Side-chain changes in a minibinder for a Pseudomonadota methyltransferase

The target is a methyltransferase from Pseudomonadota: MSINRPDGGLFPRPVNGDCAALLAEMASGCVDLFITSPPYFMGKSYDRSYRVEDFYKDVRSIAPDSSRIVRPGGNMAWQVGYHVTDSHLLPLDFAVHDVFRADESINLRNRIIWQFGHGTHAKRRFSGRHEMILWYGKGSDSYFDLDAVRVPQKYPGKKHYKGPRKGEYSGNPNGKNPSDVWDIPNVKAKHVEKTAHPCQFPIALAQRLVRALSPIGGLVFDPFNGSGTSGIAACLEGRQFLGADTSTEFCEIAVERYRQLQTETLPYRPIDRPILQPTGKEAVAKTPPHFAFREQD

The starting minibinder is: MRHFEITIFLPDGNKLYLRLEGDTLTIEGVRPNGERLARLVRKDGDEPVLTILNPSVSPELIAVDRADMAFLNRRLRP

Co-folded model of the target and the binder:
């Protein structure tokens, strides 16, 4: 039975505490969706002593309890990127999967590419423009609501032009499967969702995961809650939420963002907002004045 | 001996302090000024017992604390 608070029951609950200790005390099968974007290499690239083996150790330390708390038919999603140190790249999705591939209770359902148009410019490798989401289901089948996450058809007016269905629309009128490559802008310094938290993923990304991978009214859990992105997504989508963070400061940021959501004052990018293409009118697309100096002769 | 503590943030500035010590789980509702409102105690397998620590606290506030305490209790091991 879902908990419904007298006030509608949807306020996300930030928890200040150690996530490994909390996970160890949580009841088996108590969550519908485990979702996380762990704060790997939160500091700087100069933390050269932190190796992929250390990330392995950290994931391994919570993996049994993380899997255990997901209900049969529930889901687990790990949003991870990579870190470039000196002359090599540390792929965090490999580390996560190497830990979880040994767990016979869960099965990898998709490797999802989260791509975005902006990022750092590299000189000695191709510039990074994507991160990964690993979706695991608990058991041989797990909750998946495709219709809730369909995106607009590219060619909604296209029709079959021959065969027994000639003249009928060729695409699903409710939209198409978004595929396993998702184009959602990342949270950068000028993004409306940006907080003091150093590593954020966008609310729209979490909303798609919540819609597809948990039932309405289900419990979403995030052991690395941070500034509260996954809790906002759960609330927007009518799900219950519990999220842990060791930082009192981040818990207070999350609470304030949840309050702003409840009063409809929270700034965020809506999930259905299209990605803008420069038209020559935006300041970014215009030639800066110093590039135009030759024209002033 | 098991020892585990967390703090749950609530939207009205109140908090729940949760402690596990051995086989005893304690959850206390606390206002921002530190005043304790109610306490729920569960010992290994027993039914939880709610004690009102401030009898002047409104029934509506106690009902909200009770609902959050029940939510947490259901998500933790017995």
């Amino acid at each position: 039975m879902s908990i419904n608070r007298p006030d509608g029951g949807l306020f996300p609950r930030p928890v200040n505490g150690d996530c490994a200790a909390l996970l160890a005390e949580m009841a088996s099968g108590c969550v519908d969706l485990f979702i996380t974007s762990p704060p790997y290499f939160m500091g700087k690239s100069y933390d050269r002593s932190y190796r992929v083996e250390d990330f392995y150790k950290d994931v391994r330390s919570i993996a049994p309890d993380s899997s255990r708390i997901v209900r049969p038919g529930g889901n687990m999603a790990w949003q991870v990127g990579y870190h470039v140190t000196d002359s090599h790249l540390l792929p965090l999705d490999f580390a996560v999967h190497d830990v979880f591939r040994a767990d016979e209770s869960i099965n990898l359902r998709n490797r999802i590419i989260w791509q975005f148009g902006h990022g750092t410019h590299a000189k000695r490798r191709f510039s990074g423009r994507h991160e990964m989401i690993l979706w695991y289901g608990k058991g041989s089948d797990s909750y998946f609501d495709l219709d809730a996450v369909r995106v607009p058809q590219k060619y909604p007016g296209k029709k079959h032009y021959k065969g027994p269905r000639k003249g009928e629309y060729s695409g699903n009128p409710n939209g198409k499967n978004p595929s396993d490559v998702w184009d959602i802008p990342n949270v950068k310094a000028k993004h409306v969702e940006k907080t003091a938290h150093p590593c954020q993923f966008p609310i729209a990304l979490a909303q798609r995961l919540v819609r597809a991978l948990s039932p309405i009214g289900g419990l979403v859990f995030d052991p690395f809650n941070g500034s509260g992105t996954s809790g906002i997504a759960a609330c927007l989508e009518g799900r219950q939420f519990l999220g842990a963070d060791t930082s009192t400061e981040f818990c207070e940021i999350a609470v304030e963002r949840y309050r702003q959501l409840q009063t409809e004052t929270l700034p965020y990018r809506p999930i259905d907002r299209p990605i803008l293409q420069p038209t020559g009118k935006e300041a970014v697309a215009k030639t800066p004045p110093h590039f135009a100096f030759r024209e002033q002769d | 001996m098991r020892h585990f503590e967390i703090t749950i943030f609530l939207p009205d500035g109140n908090k729940l302090y949760l402690r596990l010590e051995g086989d005893t789980l304690t959850i206390e509702g606390v206002r921002p000024n530190g005043e304790r409102l109610a306490r729920l105690v569960r010992k290994d397998g027993d039914e939880p017992v709610l004690t009102i620590l401030n009898p002047s606290v409104s029934p509506e506030l106690i009902a909200v604390d009770r609902a959050d305490m029940a939510f947490l209790n259901r998500r933790l091991r017995p």

All structures and binding effects here are predicted by computation, not measured in a lab.

1. Is p.Arg75Val predicted to strengthen or weaken binding? The binder's helical Arg75 rests against target Cys30 and Leu219 and makes a backbone hydrogen bond with Ala27. Neither: predicted binding stays about the same. Valine keeps that bond and meets target Met26 instead, perhaps an even trade of nonpolar contacts. The starting design remains the template, the running best on which each candidate is built.

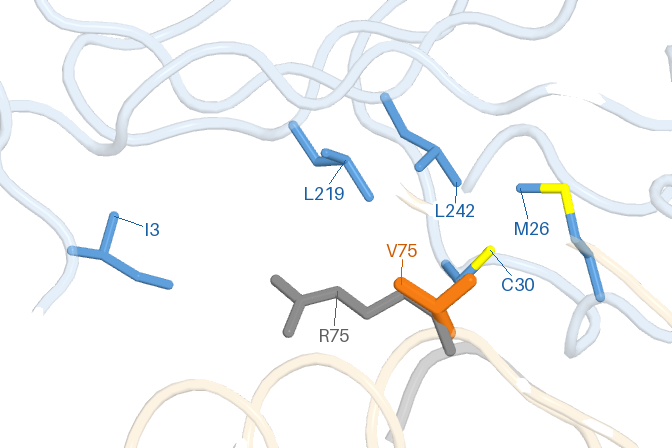
Binder p.Arg75Val near target Met26, Cys30 and Leu219, with the old side chain gray, the new one orange and target residues blue. Each close-up shows one of several predicted models, with close polar atoms joined by dashes; the text follows the consensus of the predictions, so the two can differ.

2. Would p.Leu10Glu hurt the binder's grip? Leu10, on its first strand, only grazes target Phe11 and Val255. No, the predicted grip improves. Glu10 lightly touches target Arg13 and Val255, and binder Leu76 gains contact with target Met26. A negative charge near arginine may suit this spot better than an underused hydrophobic group. This candidate becomes the template.

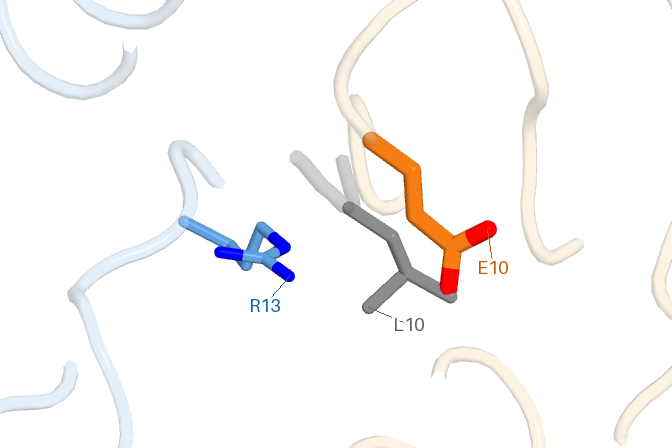
Binder p.Leu10Glu beside target Arg13.

3. Would p.Phe4Leu be a step backward? The binder's Phe4, also on the first strand, lies against Ala21, Leu22 and Glu25 of a target helix. No, it is a predicted step forward. Leucine touches the same residues, so the contacts alone do not explain the gain, though it may fit the helix more comfortably than a rigid ring. The mutation is carried forward.

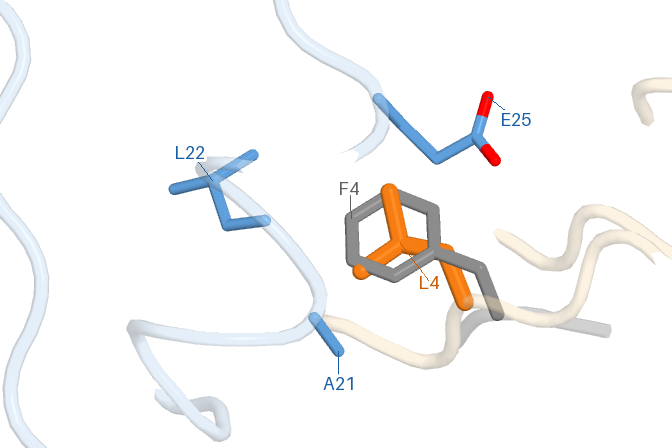
Binder p.Phe4Leu with target Ala21, Leu22 and Glu25.

4. What would you anticipate from p.Leu4Ile with p.Arg75Met? In the template, Leu4 meets target Ala21, Leu22 and Glu25, while Arg75 touches target Leu219 and bonds to the Ala27 backbone. A decline in predicted binding. The new residues preserve those contacts and Met75 adds target Cys30, but binder Phe71 loses target Gln240. Isoleucine's branching may fit less well, although neither mutation is tested alone. The template stays.

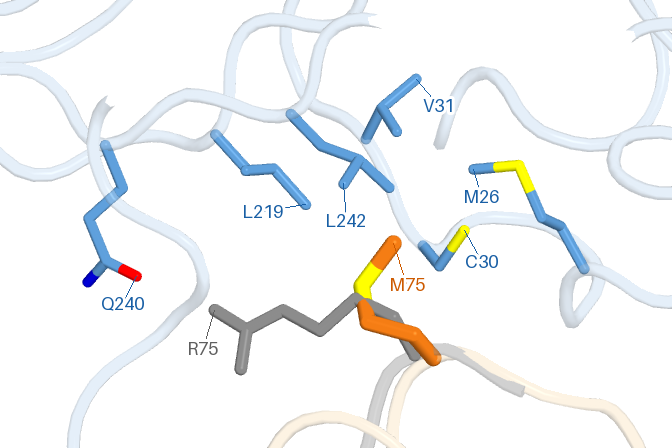
Binder p.Arg75Met among target Cys30, Leu219 and Gln240.

5. Should p.Arg2Glu with p.Leu4Phe strengthen or weaken binding? The binder's loop residue Arg2 forms a salt bridge with target Glu25, on the helix that binder Leu4 covers. The pair is predicted to weaken it greatly and is dropped. No reliable bound arrangement emerges, so there are no new contacts to read. Charge repulsion from target Glu25 is a plausible cause, compounded by the return of the less favored phenylalanine.

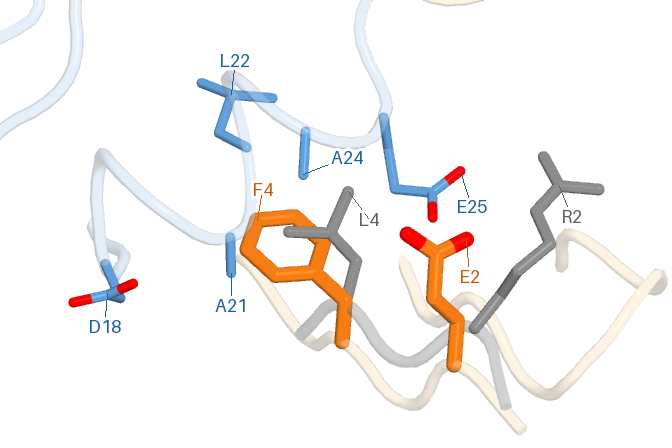
Binder p.Arg2Glu and p.Leu4Phe, overlaid on the template's pose near target Ala21, Leu22 and Glu25.

6. Would p.Arg75Val hurt the grip of the current template? Here binder Arg75 leans on target Leu219 and shares a backbone bond with Ala27. Yes, modelled binding weakens, and the template is unchanged. Valine retains only the backbone bond, and binder Phe71 parts from target Gln240. The lost packing seems to outweigh new salt bridges from binder Glu10 and Arg77 to target Arg13 and Glu25, respectively. A mutation that is neutral in one background can be costly in another.

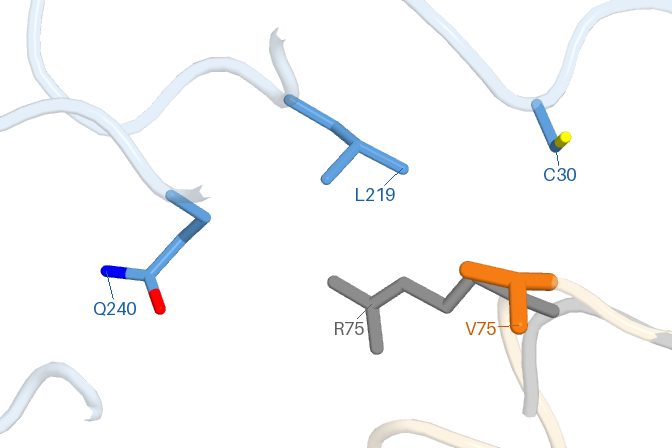
Binder p.Arg75Val with target Cys30, Leu219 and Gln240.

7. Would p.His3Lys with p.Arg75Val set the binder back? Its first-strand His3 just brushes target Ala21 and Glu25, while its Arg75 contacts target Ala27 and Leu219. Yes, predicted binding worsens. Lys3 is as peripheral as histidine was, and Val75 trades target Leu219 for Met26. The added positive charge apparently engages target Glu25 too little to offset the valine. Neither mutation is kept.

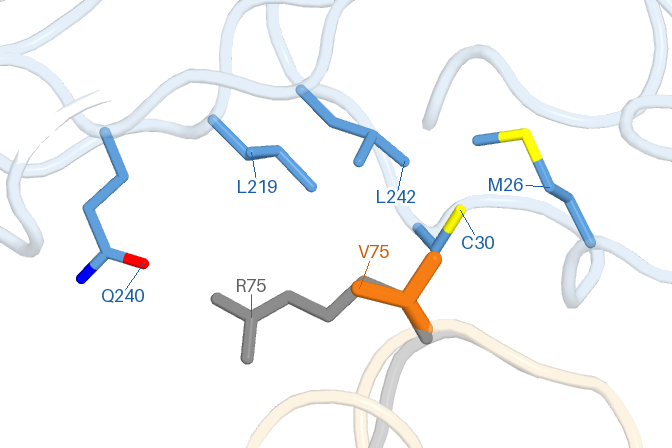
Binder p.Arg75Val near target Met26, Leu219 and Gln240.

8. If you tried p.Pro11Gly with p.Leu76Met, what would you expect? Both sit in binder loops, where Pro11 skims target Arg13 and Gln262 and Leu76 presses on target Glu25. A steep predicted decline, which leaves the template in place. The candidate cannot be placed on the target with confidence. Glycine may loosen a loop that proline stiffens, or methionine may fit poorly, but their effects cannot be separated.

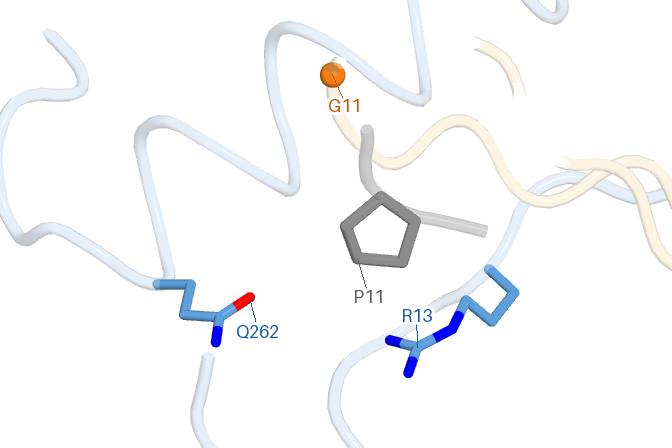
Binder p.Pro11Gly, overlaid on the template's pose beside target Arg13 and Gln262.

9. Is p.Arg77His expected to tighten or loosen binding? In the binder's tail, Arg77 hydrogen-bonds to the backbone of target Ala24 and Glu25 and lies along Glu25, though close to the target's positive Arg68. It is predicted to loosen it sharply. Histidine makes only glancing contact with target Glu25, and both hydrogen bonds vanish. Arginine's reach probably matters more than any relief from repulsion, and the template keeps it.

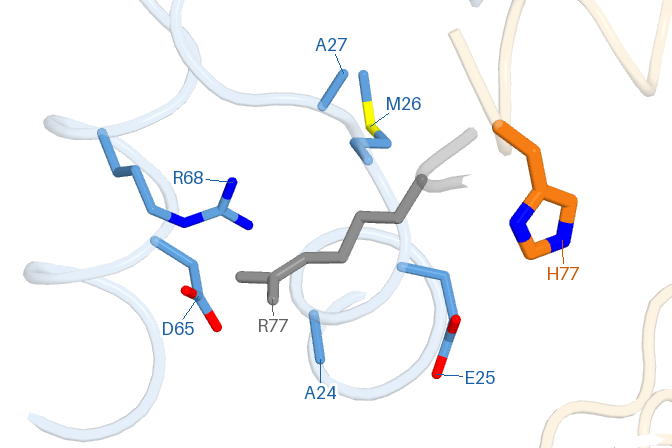
Binder p.Arg77His with target Ala24, Glu25 and Arg68.

10. Would p.Phe9Pro with p.Asp68Ser harm the binder's hold? Its strand residue Phe9 bonds to the backbone of target Pro14 and nestles among Pro14, Asn16, Thr248, Cys251, Glu252 and Val255. Its helical Asp68 forms a salt bridge with target Arg13. Yes, the computed hold is far weaker, and the candidate is set aside. Proline, which has no backbone amide hydrogen, loses the bond and touches only target Pro14 and Val255. Serine gives up the salt bridge. Either loss could explain the fall.

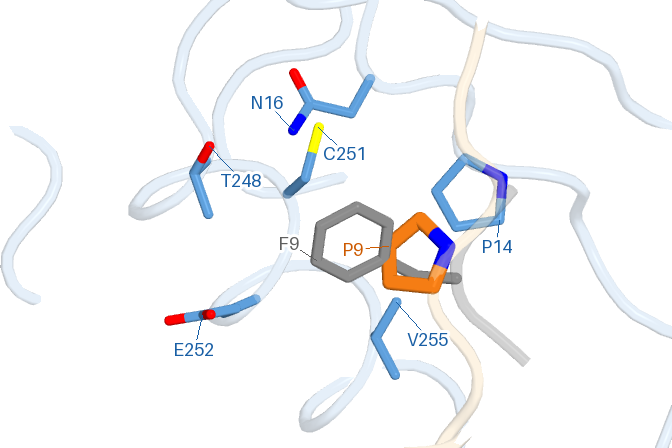
Binder p.Phe9Pro among target Pro14, Asn16, Cys251 and Val255.

11. Would p.Phe9Arg with p.Glu10Arg be a step backward? Binder Phe9 spans the patch between target Pro14 and Val255, and binder Glu10 rests on target Arg13. Yes, predicted binding is much worse, with no dependable docking position. Likely causes are a charge placed in a largely nonpolar patch and another facing the target's positive Arg13, though neither is isolated. The template stands.

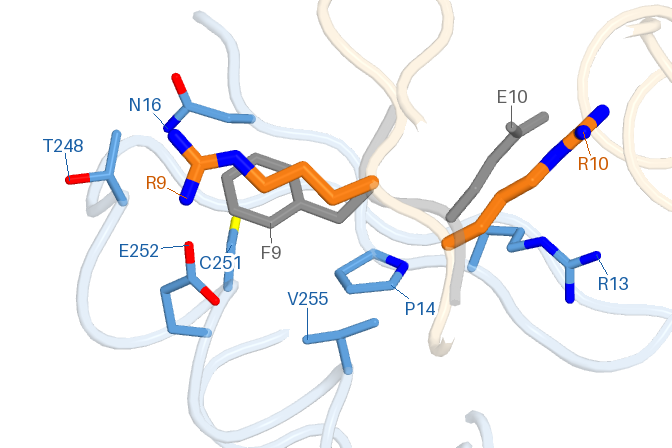
Binder p.Phe9Arg and p.Glu10Arg, overlaid on the template's pose near target Arg13, Pro14 and Val255.

12. What outcome would you anticipate for p.Arg2Phe? Binder Arg2 both lies against target Glu25 and pairs with its charge. A large decline in modelled binding, so Arg2 stays. Phenylalanine finds no lasting target contact, and a new salt bridge from binder Glu10 to target Arg13 does not compensate. Together with candidate 5, this suggests that position 2 needs a long, positive side chain.

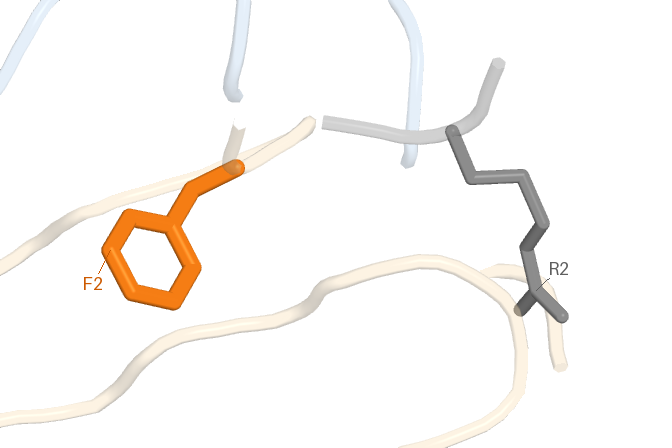
Binder p.Arg2Phe, with the old binder overlaid on the new pose and no target residue near enough to draw.

13. Is p.Asp65Met with p.Arg75Val predicted to strengthen or weaken binding? Both are on the binder's helix, where Asp65 has no stable target contact and Arg75 meets target Ala27 and Leu219. It is predicted to strengthen it, and this candidate becomes the template. Val75 settles against target Met26 and keeps its backbone bond, while binder Glu10 and Arg77 form salt bridges with target Arg13 and Glu25. Candidate 6 has the valine and those bridges yet fares worse, which points to Met65 as the difference. Methionine makes no lasting target contact either, so it may act indirectly, perhaps by favoring a helix more than aspartate does.

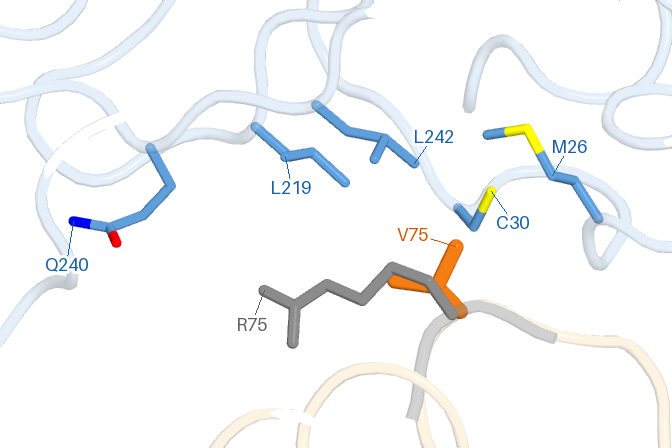
Binder p.Arg75Val with target Met26, Leu219 and Leu242.

14. Would p.Ile8Gln with p.Ala63Met hurt the grip? On the binder's first strand Ile8 touches target Arg13, while its helical Ala63 has no regular partner on the target. No, predicted binding holds about steady. Gln8 adds target Val15 and Met63 reaches target Pro6. However, binder Phe9 loses its packing against target Pro14, and binder Glu10 switches from target Arg13 to Arg5. Gains and losses may cancel, and the template is retained.

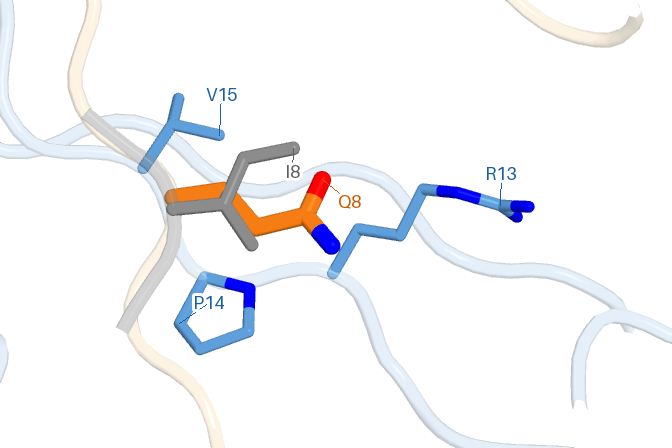
Binder p.Ile8Gln beside target Arg13, Pro14 and Val15.

The best design overall is candidate 13, which carries p.Phe4Leu, p.Leu10Glu, p.Asp65Met and p.Arg75Val. Its interface is modelled with confidence, and it is predicted to bind far better than the start.

Its sequence is: MRHLEITIFEPDGNKLYLRLEGDTLTIEGVRPNGERLARLVRKDGDEPVLTILNPSVSPELIAVMRADMAFLNRVLRP

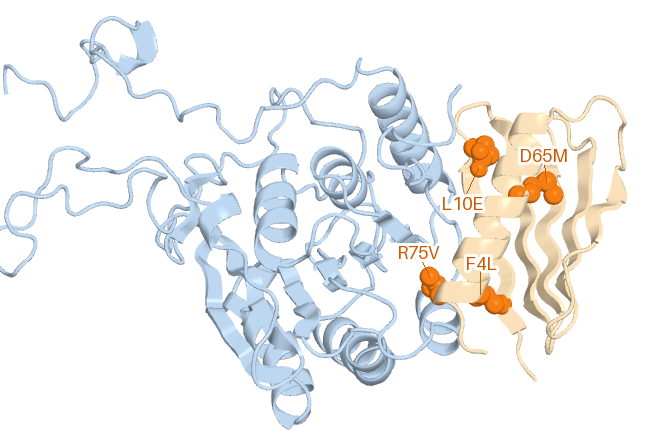
The final complex, with the target pale blue, the binder pale orange and side chains that differ from the start as orange spheres.

The predictions favor a binder whose first strand pairs with the target loop, with backbone bonds from Thr7 and Phe9 to target Asn16 and Pro14. On that strand they favor an aromatic ring at position 9, leucine at 4 against the target helix, and glutamate at 10, which joins binder Asp68 around target Arg13. Arginines at binder positions 2 and 77 engage target Glu25, and replacing either alone brings a large predicted loss.

Nonpolar binder residues complete the interface: Phe71 meets target Leu219 and Leu242, while Val75 and Leu76 cover target Met26. Valine at 75 is part of a predicted gain only alongside Met65, so the two are best kept together. The predictions argue against removing either anchoring arginine and, less directly because these mutations come in pairs, against proline or arginine at 9, arginine at 10 and glycine at 11.